# Reading a minibinder interface on transaldolase

The target was a transaldolase from Eubacteriales, an enzyme of the pentose phosphate pathway. The binder was a helical miniprotein of 70 residues.

Target sequence: MDIYLDSANYEKITEYVEAYNIKGVTSNPTIIVKDKADILKLVEIVPKHKDLFVQVISDEVEGIITETKKLMSLSNNIIVKIPASPNGLKAIKLLKDEGIKTLATGIYSVQQAIMAANCGAAYVAPYVNRICDLEIDGVKAALEIQKTFRTNNTDCKVLAASFKNMMQVKELMINGIDAVTVSVDLMEKLIHNKNTDYAVKDFVTAWKNYTGNDTLCL

Starting binder sequence: SVDYAGLSDAEVIAAFRRFVESDDDADSPRAQALLKDAVEADRHHPEFMERELKGDPSYQALKSLVELLS

The site centred on a largely helical stretch of the target from Pro29 to Ile39. It extended to Ile57, to a helix carrying Glu67, Lys70, Leu71 and Leu74, and to a region around Tyr127 and Arg130. The binder faced this surface with its first, second and fourth helices and the loop after its first helix.

All structures and outcomes described here came from computation, and none was measured in an experiment. Each mutant was compared with the template, meaning the best design up to that point, which at first was the starting binder.

## 1. Positions 19, 43 and 69

On this prediction, isoleucine in place of Phe19, tyrosine in place of Arg43 and glutamate in place of Leu69 would together make binding far weaker. In the template, the binder's Phe19 lay against target Thr30 and Val33, its Leu69 lay against target Ile57, Glu67 and Leu71, and its Arg43 had no consistent partner.

The mutant could not be placed reliably on the target, so its contacts were unknown. A carboxylate beside target Glu67 and its nonpolar neighbours was a plausible cause, but the three mutations could not be judged separately. None was kept.

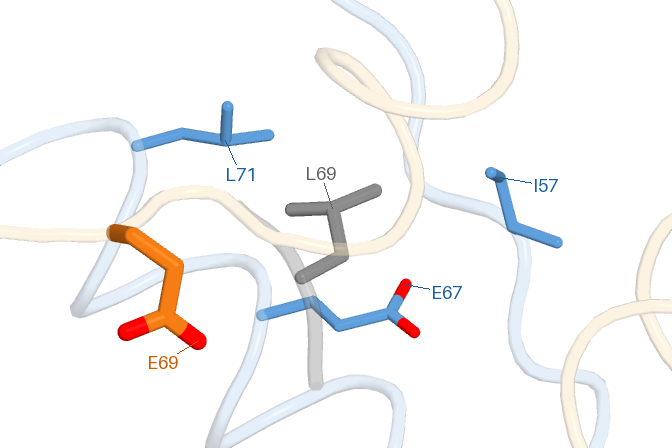
Glutamate (orange) in place of binder Leu69 (gray), with the mutant laid onto the template's pose and target Ile57, Glu67 and Leu71 in blue. Throughout, dashed lines are the polar contacts of just the one model drawn; the text counts only contacts that most of the models share.

## 2. Glutamate at position 68

The predicted affinity with glutamate in place of Leu68 trailed that of the template. This leucine, on the binder's fourth helix, had covered target Ile39 and Leu74. Glutamate still met Ile39 but exchanged Leu74 for Leu40, while binder Ser64 gained a hydrogen bond to target Asp38. Holding a charge against nonpolar side chains deprives it of water, which probably outweighed the new bond. The template stayed.

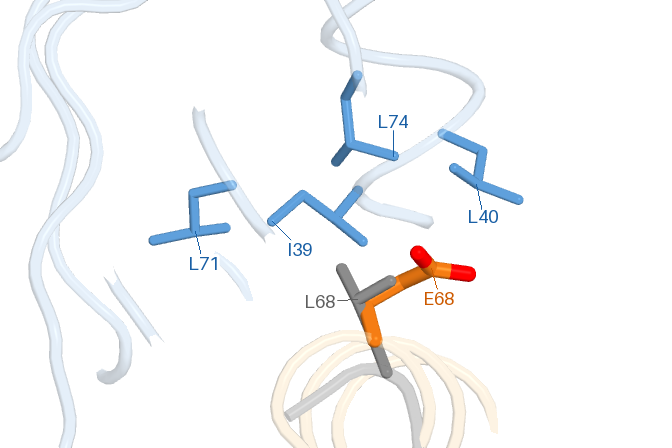
Glutamate in place of binder Leu68, with target Ile39, Leu40, Leu71 and Leu74.

## 3. Asparagine at position 65

Given asparagine in place of Leu65, the mutant was expected to fall short of the template in binding. From the fourth helix, leucine had touched target Pro29, Ile39 and Ile57. Asparagine left Pro29 and Ile57, rested on target Asp38 and Ile39, and hydrogen-bonded to the backbone of Ala37 and Ile39. Elsewhere some packing was gained, but binder Ser70 lost its bond to target Lys70. The new hydrogen bonds apparently did not repay the loss of a nonpolar side chain, and leucine was retained.

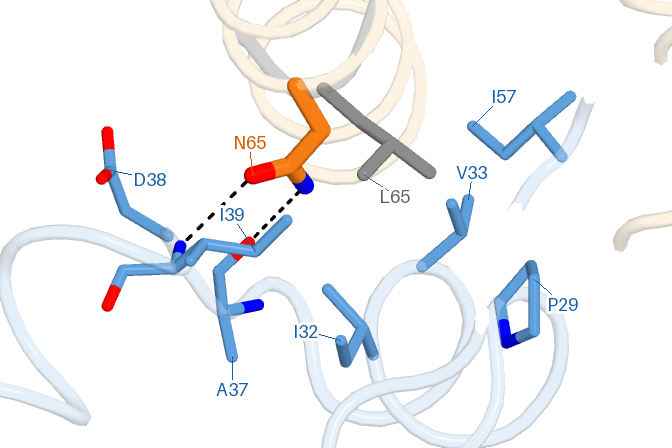
Asparagine in place of binder Leu65, among target residues including Pro29, Ala37, Asp38, Ile39 and Ile57.

## 4. Asparagine at position 22

With asparagine in place of Ser22, the binder was predicted to bind about as well as before. This loop residue hydrogen-bonded to target Lys34 through its backbone in both designs. A main-chain bond can survive a change of side chain, which probably explained the tolerance. The mutation was not carried forward.

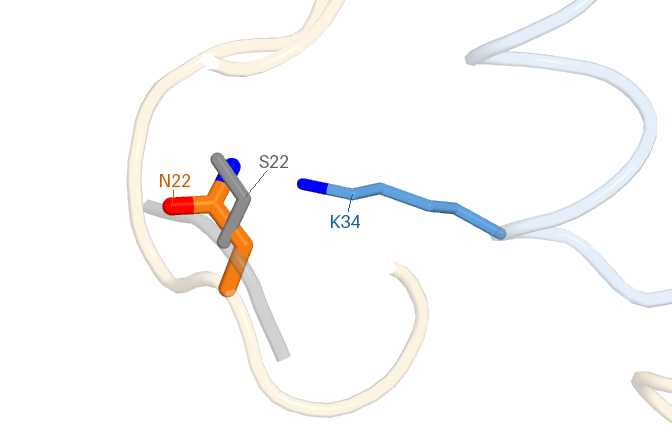
Asparagine in place of binder Ser22, beside target Lys34.

## 5. Lysine at position 68

As modelled, lysine in place of Leu68 would make binding weaker. Lysine gave up the leucine's contacts with target Ile39 and Leu74, lying against Leu40 and forming a salt bridge with Asp38 instead. Binder Ser64 also bonded to target Asp38, and binder Phe19 reached target Lys34.

Both a positive and a negative residue had now fared worse here, suggesting that the leucine's nonpolar packing was what mattered. Surface salt bridges often earn little because water competes for both partners. Leu68 remained.

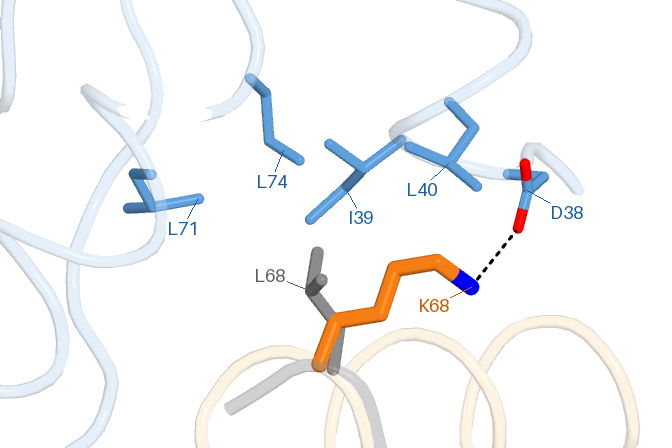
Lysine in place of binder Leu68, with target Asp38, Ile39, Leu40, Leu71 and Leu74.

## 6. Valine at position 69

The computed affinity with valine in place of Leu69 fell below the template's. Near the end of the fourth helix, leucine had spanned target Ile57, Glu67 and Leu71, whereas valine reached only Glu67. Binder Leu65 picked up target Ile32. Valine is nonpolar too, but shorter and less suited to a helix, so this position seemed to need reach as well as hydrophobicity. The template was unchanged.

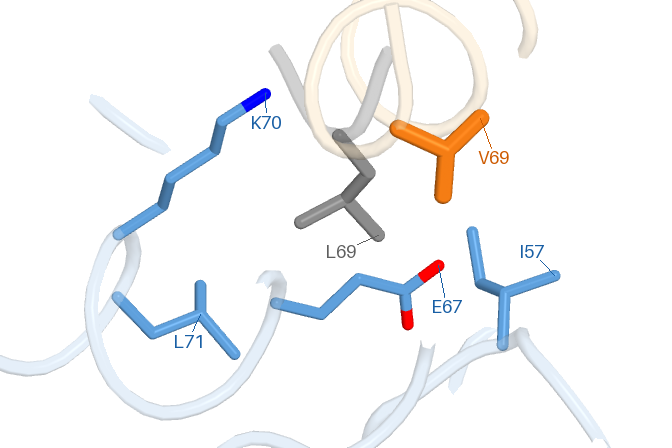
Valine in place of binder Leu69, with target Ile57, Glu67, Lys70 and Leu71.

## 7. Positions 27, 35 and 70

Given glutamate in place of Asp27, tyrosine in place of Leu35 and glycine in place of Ser70, the mutant was expected to bind less well than the template. Binder residue 27, in the loop, still met target Tyr127, and residue 35, on the second helix, still met target Pro29. The terminal glycine lost the backbone hydrogen bond that serine had made to target Lys70. That loss may have contributed, as may a poorer fit of the larger side chains, but no mutation was isolated. All were set aside.

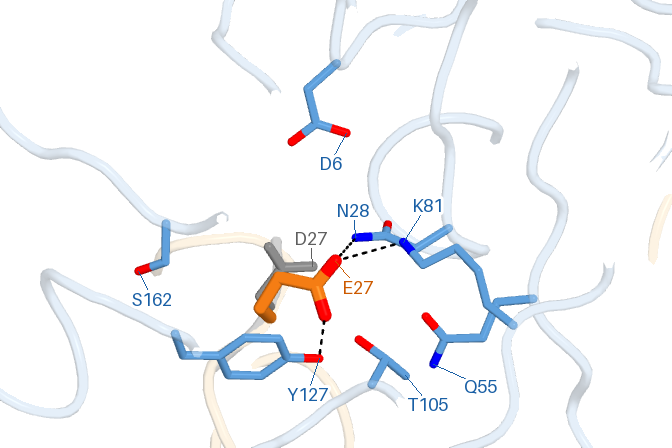
Glutamate in place of binder Asp27, with target residues including Asp6, Asn28, Lys81, Tyr127 and Ser162.

## 8. Positions 28, 31 and 69

With tryptophan in place of Ser28, histidine in place of Ala31 and histidine in place of Leu69, the binder was predicted to bind worse. Its Ser28 and Ala31 had only grazed the target. Now Trp28, in the loop, lay on target Tyr127 and Arg130, and His31, on the second helix, hydrogen-bonded to target Thr30. His69 kept target Ile57 and bonded to Glu67, but lost Leu71.

Binder Asp24 and Ala61 gained contacts, yet Phe19 and Ala26 lost target Thr30, and Ser22 lost target Lys34. The bulkier residues may have displaced useful interactions, though the blame could not be divided. The template stood.

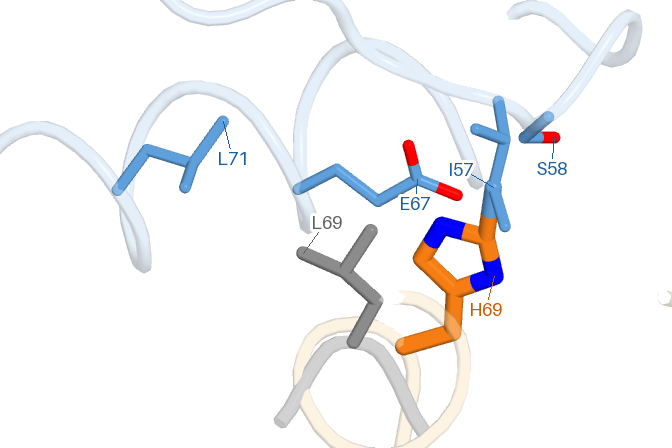
Histidine in place of binder Leu69, with target Ile57, Ser58, Glu67 and Leu71.

## 9. Glutamine at position 26

On this prediction, glutamine in place of Ala26 would leave binding essentially unchanged. Both loop residues rested on target Thr30 and Ile31, so there appeared to be room for a longer side chain but no reward for it. Binder Val39 also met target Ile57, and binder Arg43 formed a salt bridge with target Glu67, without evident benefit. Alanine was kept.

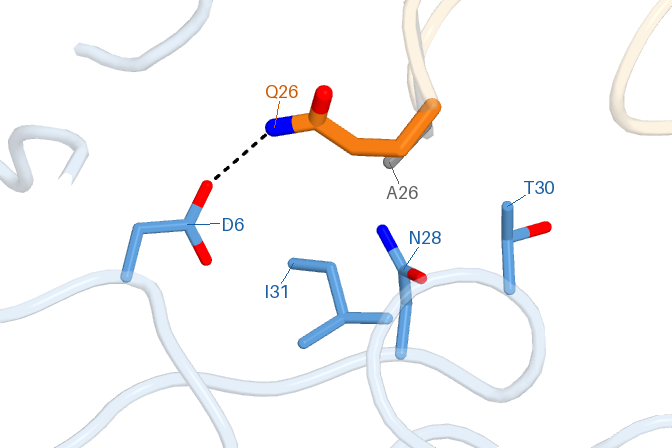
Glutamine in place of binder Ala26, with target Asp6, Asn28, Thr30 and Ile31.

## 10. Leucine at position 19

The predicted affinity conferred by leucine in place of Phe19 exceeded that of the template. On the first helix, the aromatic ring had touched target Thr30 and Val33, while leucine touched only Val33. Elsewhere, binder Val39 gained target Ile57, binder Ala61 gained target Ala37, and binder Leu65 exchanged target Ile57 for Ile32.

A smaller nonpolar residue may have let the helices settle more comfortably. Isoleucine had been tried here only alongside other mutations, so it offered no clean test of that idea. The Leu19 mutant became the template.

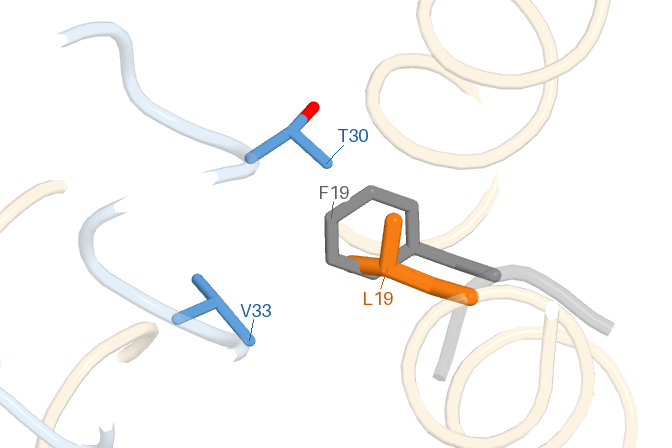
Leucine in place of binder Phe19, with target Thr30 and Val33.

## 11. Aspartate at position 68

Given aspartate in place of Leu68, the mutant was expected to fall far short of the template in binding. Packing against target Ile39 and Leu74 disappeared, and the new carboxylate sat close to target Asp38. Binder Ala61, Leu65 and Ser70 also lost contacts. Like glutamate and lysine, aspartate removed the leucine's nonpolar surface, and repulsion between like charges probably deepened the penalty. It was discarded.

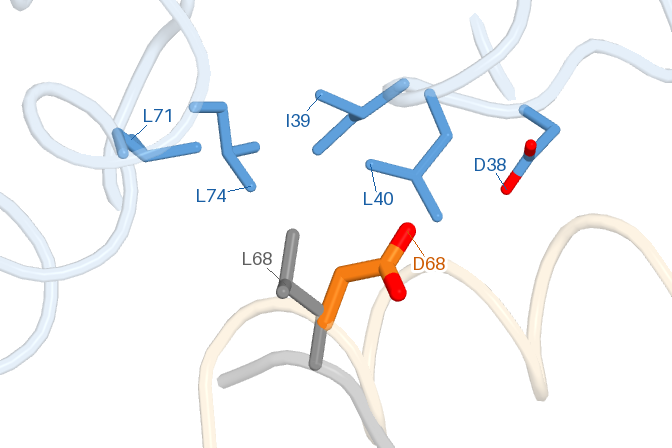
Aspartate in place of binder Leu68, with target Asp38, Ile39, Leu40, Leu71 and Leu74.

## 12. Glutamine at position 26, alongside Leu19

With glutamine in place of Ala26, the Leu19 binder was predicted to bind much as it had without it. Glutamine again preserved the alanine's contacts with target Thr30 and Ile31. The same result in two backgrounds strengthened the inference that the extra atoms added little. The template kept Ala26.

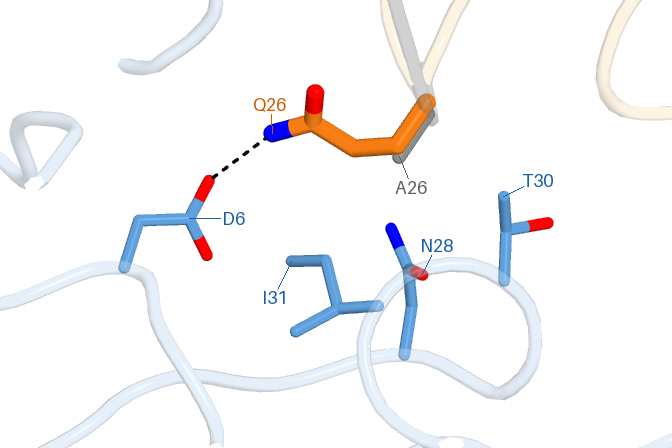
Glutamine in place of binder Ala26, shown near target Asp6, Asn28, Thr30 and Ile31.

## 13. Asparagine at position 58

As computed, asparagine in place of Ser58 would make binding far stronger. Serine, on the fourth helix, had only brushed target Val33 and Lys36. Asparagine lay against Lys36 and hydrogen-bonded to the backbone of target Val33 and Lys34. Binder Ala61 moved from target Ala37 to Val33, and binder Leu65 lost target Ile32 and Ile39.

Val33 and Lys34 ended a target helix, where backbone carbonyls commonly lack partners, and the longer amide plausibly capped them. Unlike asparagine at position 65, it did not replace a well-packed leucine. This mutant, carrying Leu19 and Asn58, became the template.

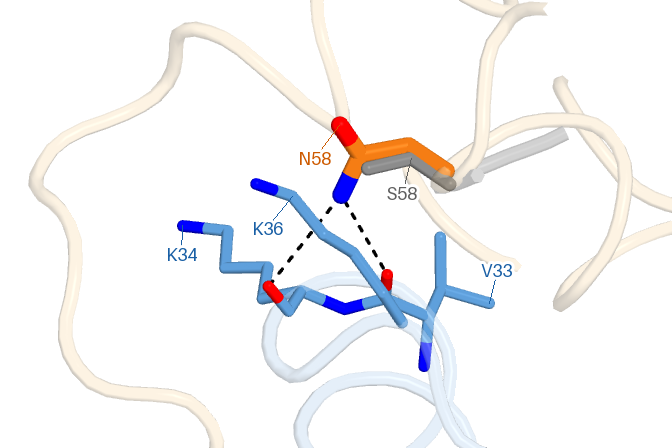
Asparagine in place of binder Ser58, with target Val33, Lys34 and Lys36.

## 14. Tyrosine at position 64

The modelled affinity with tyrosine in place of Ser64 roughly equalled the template's. Serine, on the fourth helix, had scarcely reached target Asp38, whereas tyrosine leaned on it. An aromatic ring probably gained little from covering a charged residue, and the mutation was not kept.

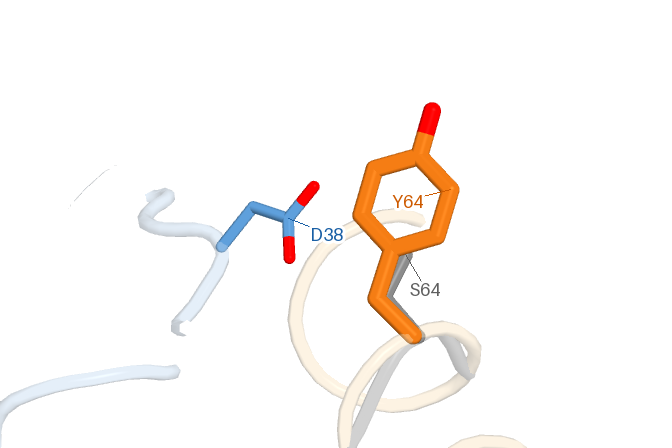
Tyrosine in place of binder Ser64, beside target Asp38.

## 15. Positions 7, 25 and 42

With tryptophan in place of Leu7, glutamate in place of Asp25 and tyrosine in place of Asp42, the binder was predicted to bind better. Its loop residue 25 formed a salt bridge with target Arg130 both before and after. Residue 7, in a loop, and residue 42, on the second helix, had no lasting contact with the target in either design. The contacts did not explain the gain, and no single mutation could be credited. All three were carried forward.

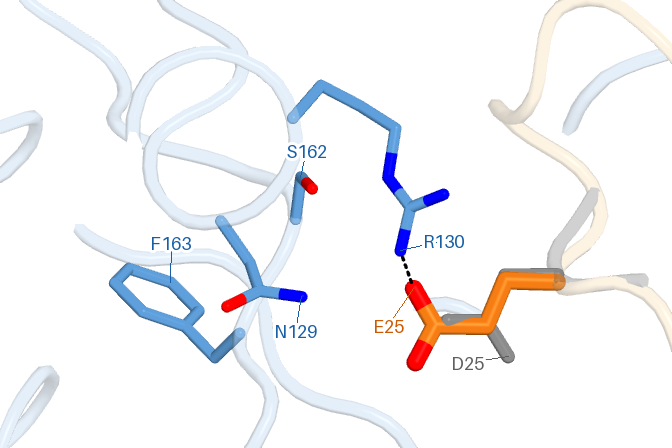
Glutamate in place of binder Asp25, with target Asn129, Arg130, Ser162 and Phe163.

## The resulting design

Mutant 15 was the best overall and was predicted to bind far better than the start, with a confidently modelled interface. It differed from the start by Trp7, Leu19, Glu25, Tyr42 and Asn58.

Final binder sequence: SVDYAGWSDAEVIAAFRRLVESDDEADSPRAQALLKDAVEAYRHHPEFMERELKGDPNYQALKSLVELLS

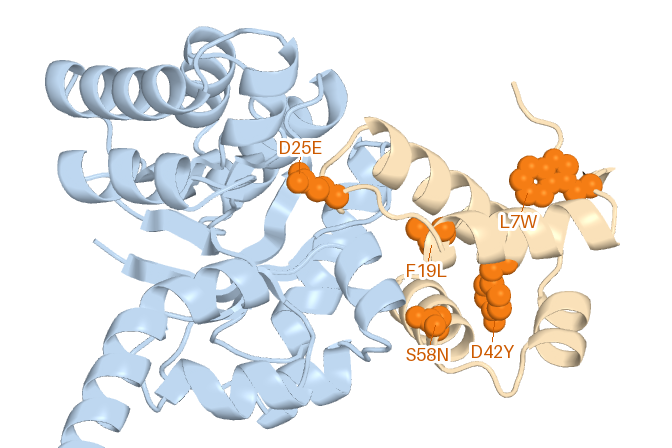
The whole final complex, with the target pale blue, the binder pale orange and the side chains that differ from the start as orange spheres.

## What this target wanted from a binder

The predictions favored a fourth helix that combined nonpolar packing with a well-placed amide. Binder Leu65 covered target Pro29, Leu68 covered target Ile39 and Leu74, and Leu69 reached target Ile57, Glu67 and Leu71. Asparagine at binder position 58, bonded to the backbone of target Val33 and Lys34, gave the largest predicted gain. On the first helix, leucine was preferred to phenylalanine at position 19, against target Val33.

The binder's loop supplied acidic partners, Glu25 and Asp27, for target Arg130, although their individual worth was not isolated. Positions 22, 26 and 64 tolerated the larger residues tried, without benefit.

The predictions argued against either charge at binder position 68, especially aspartate near target Asp38, against polar asparagine at 65, and against shortening Leu69. They favored adding hydrogen bonds where a small side chain had fallen short of the target's backbone, while leaving the packed leucines in place.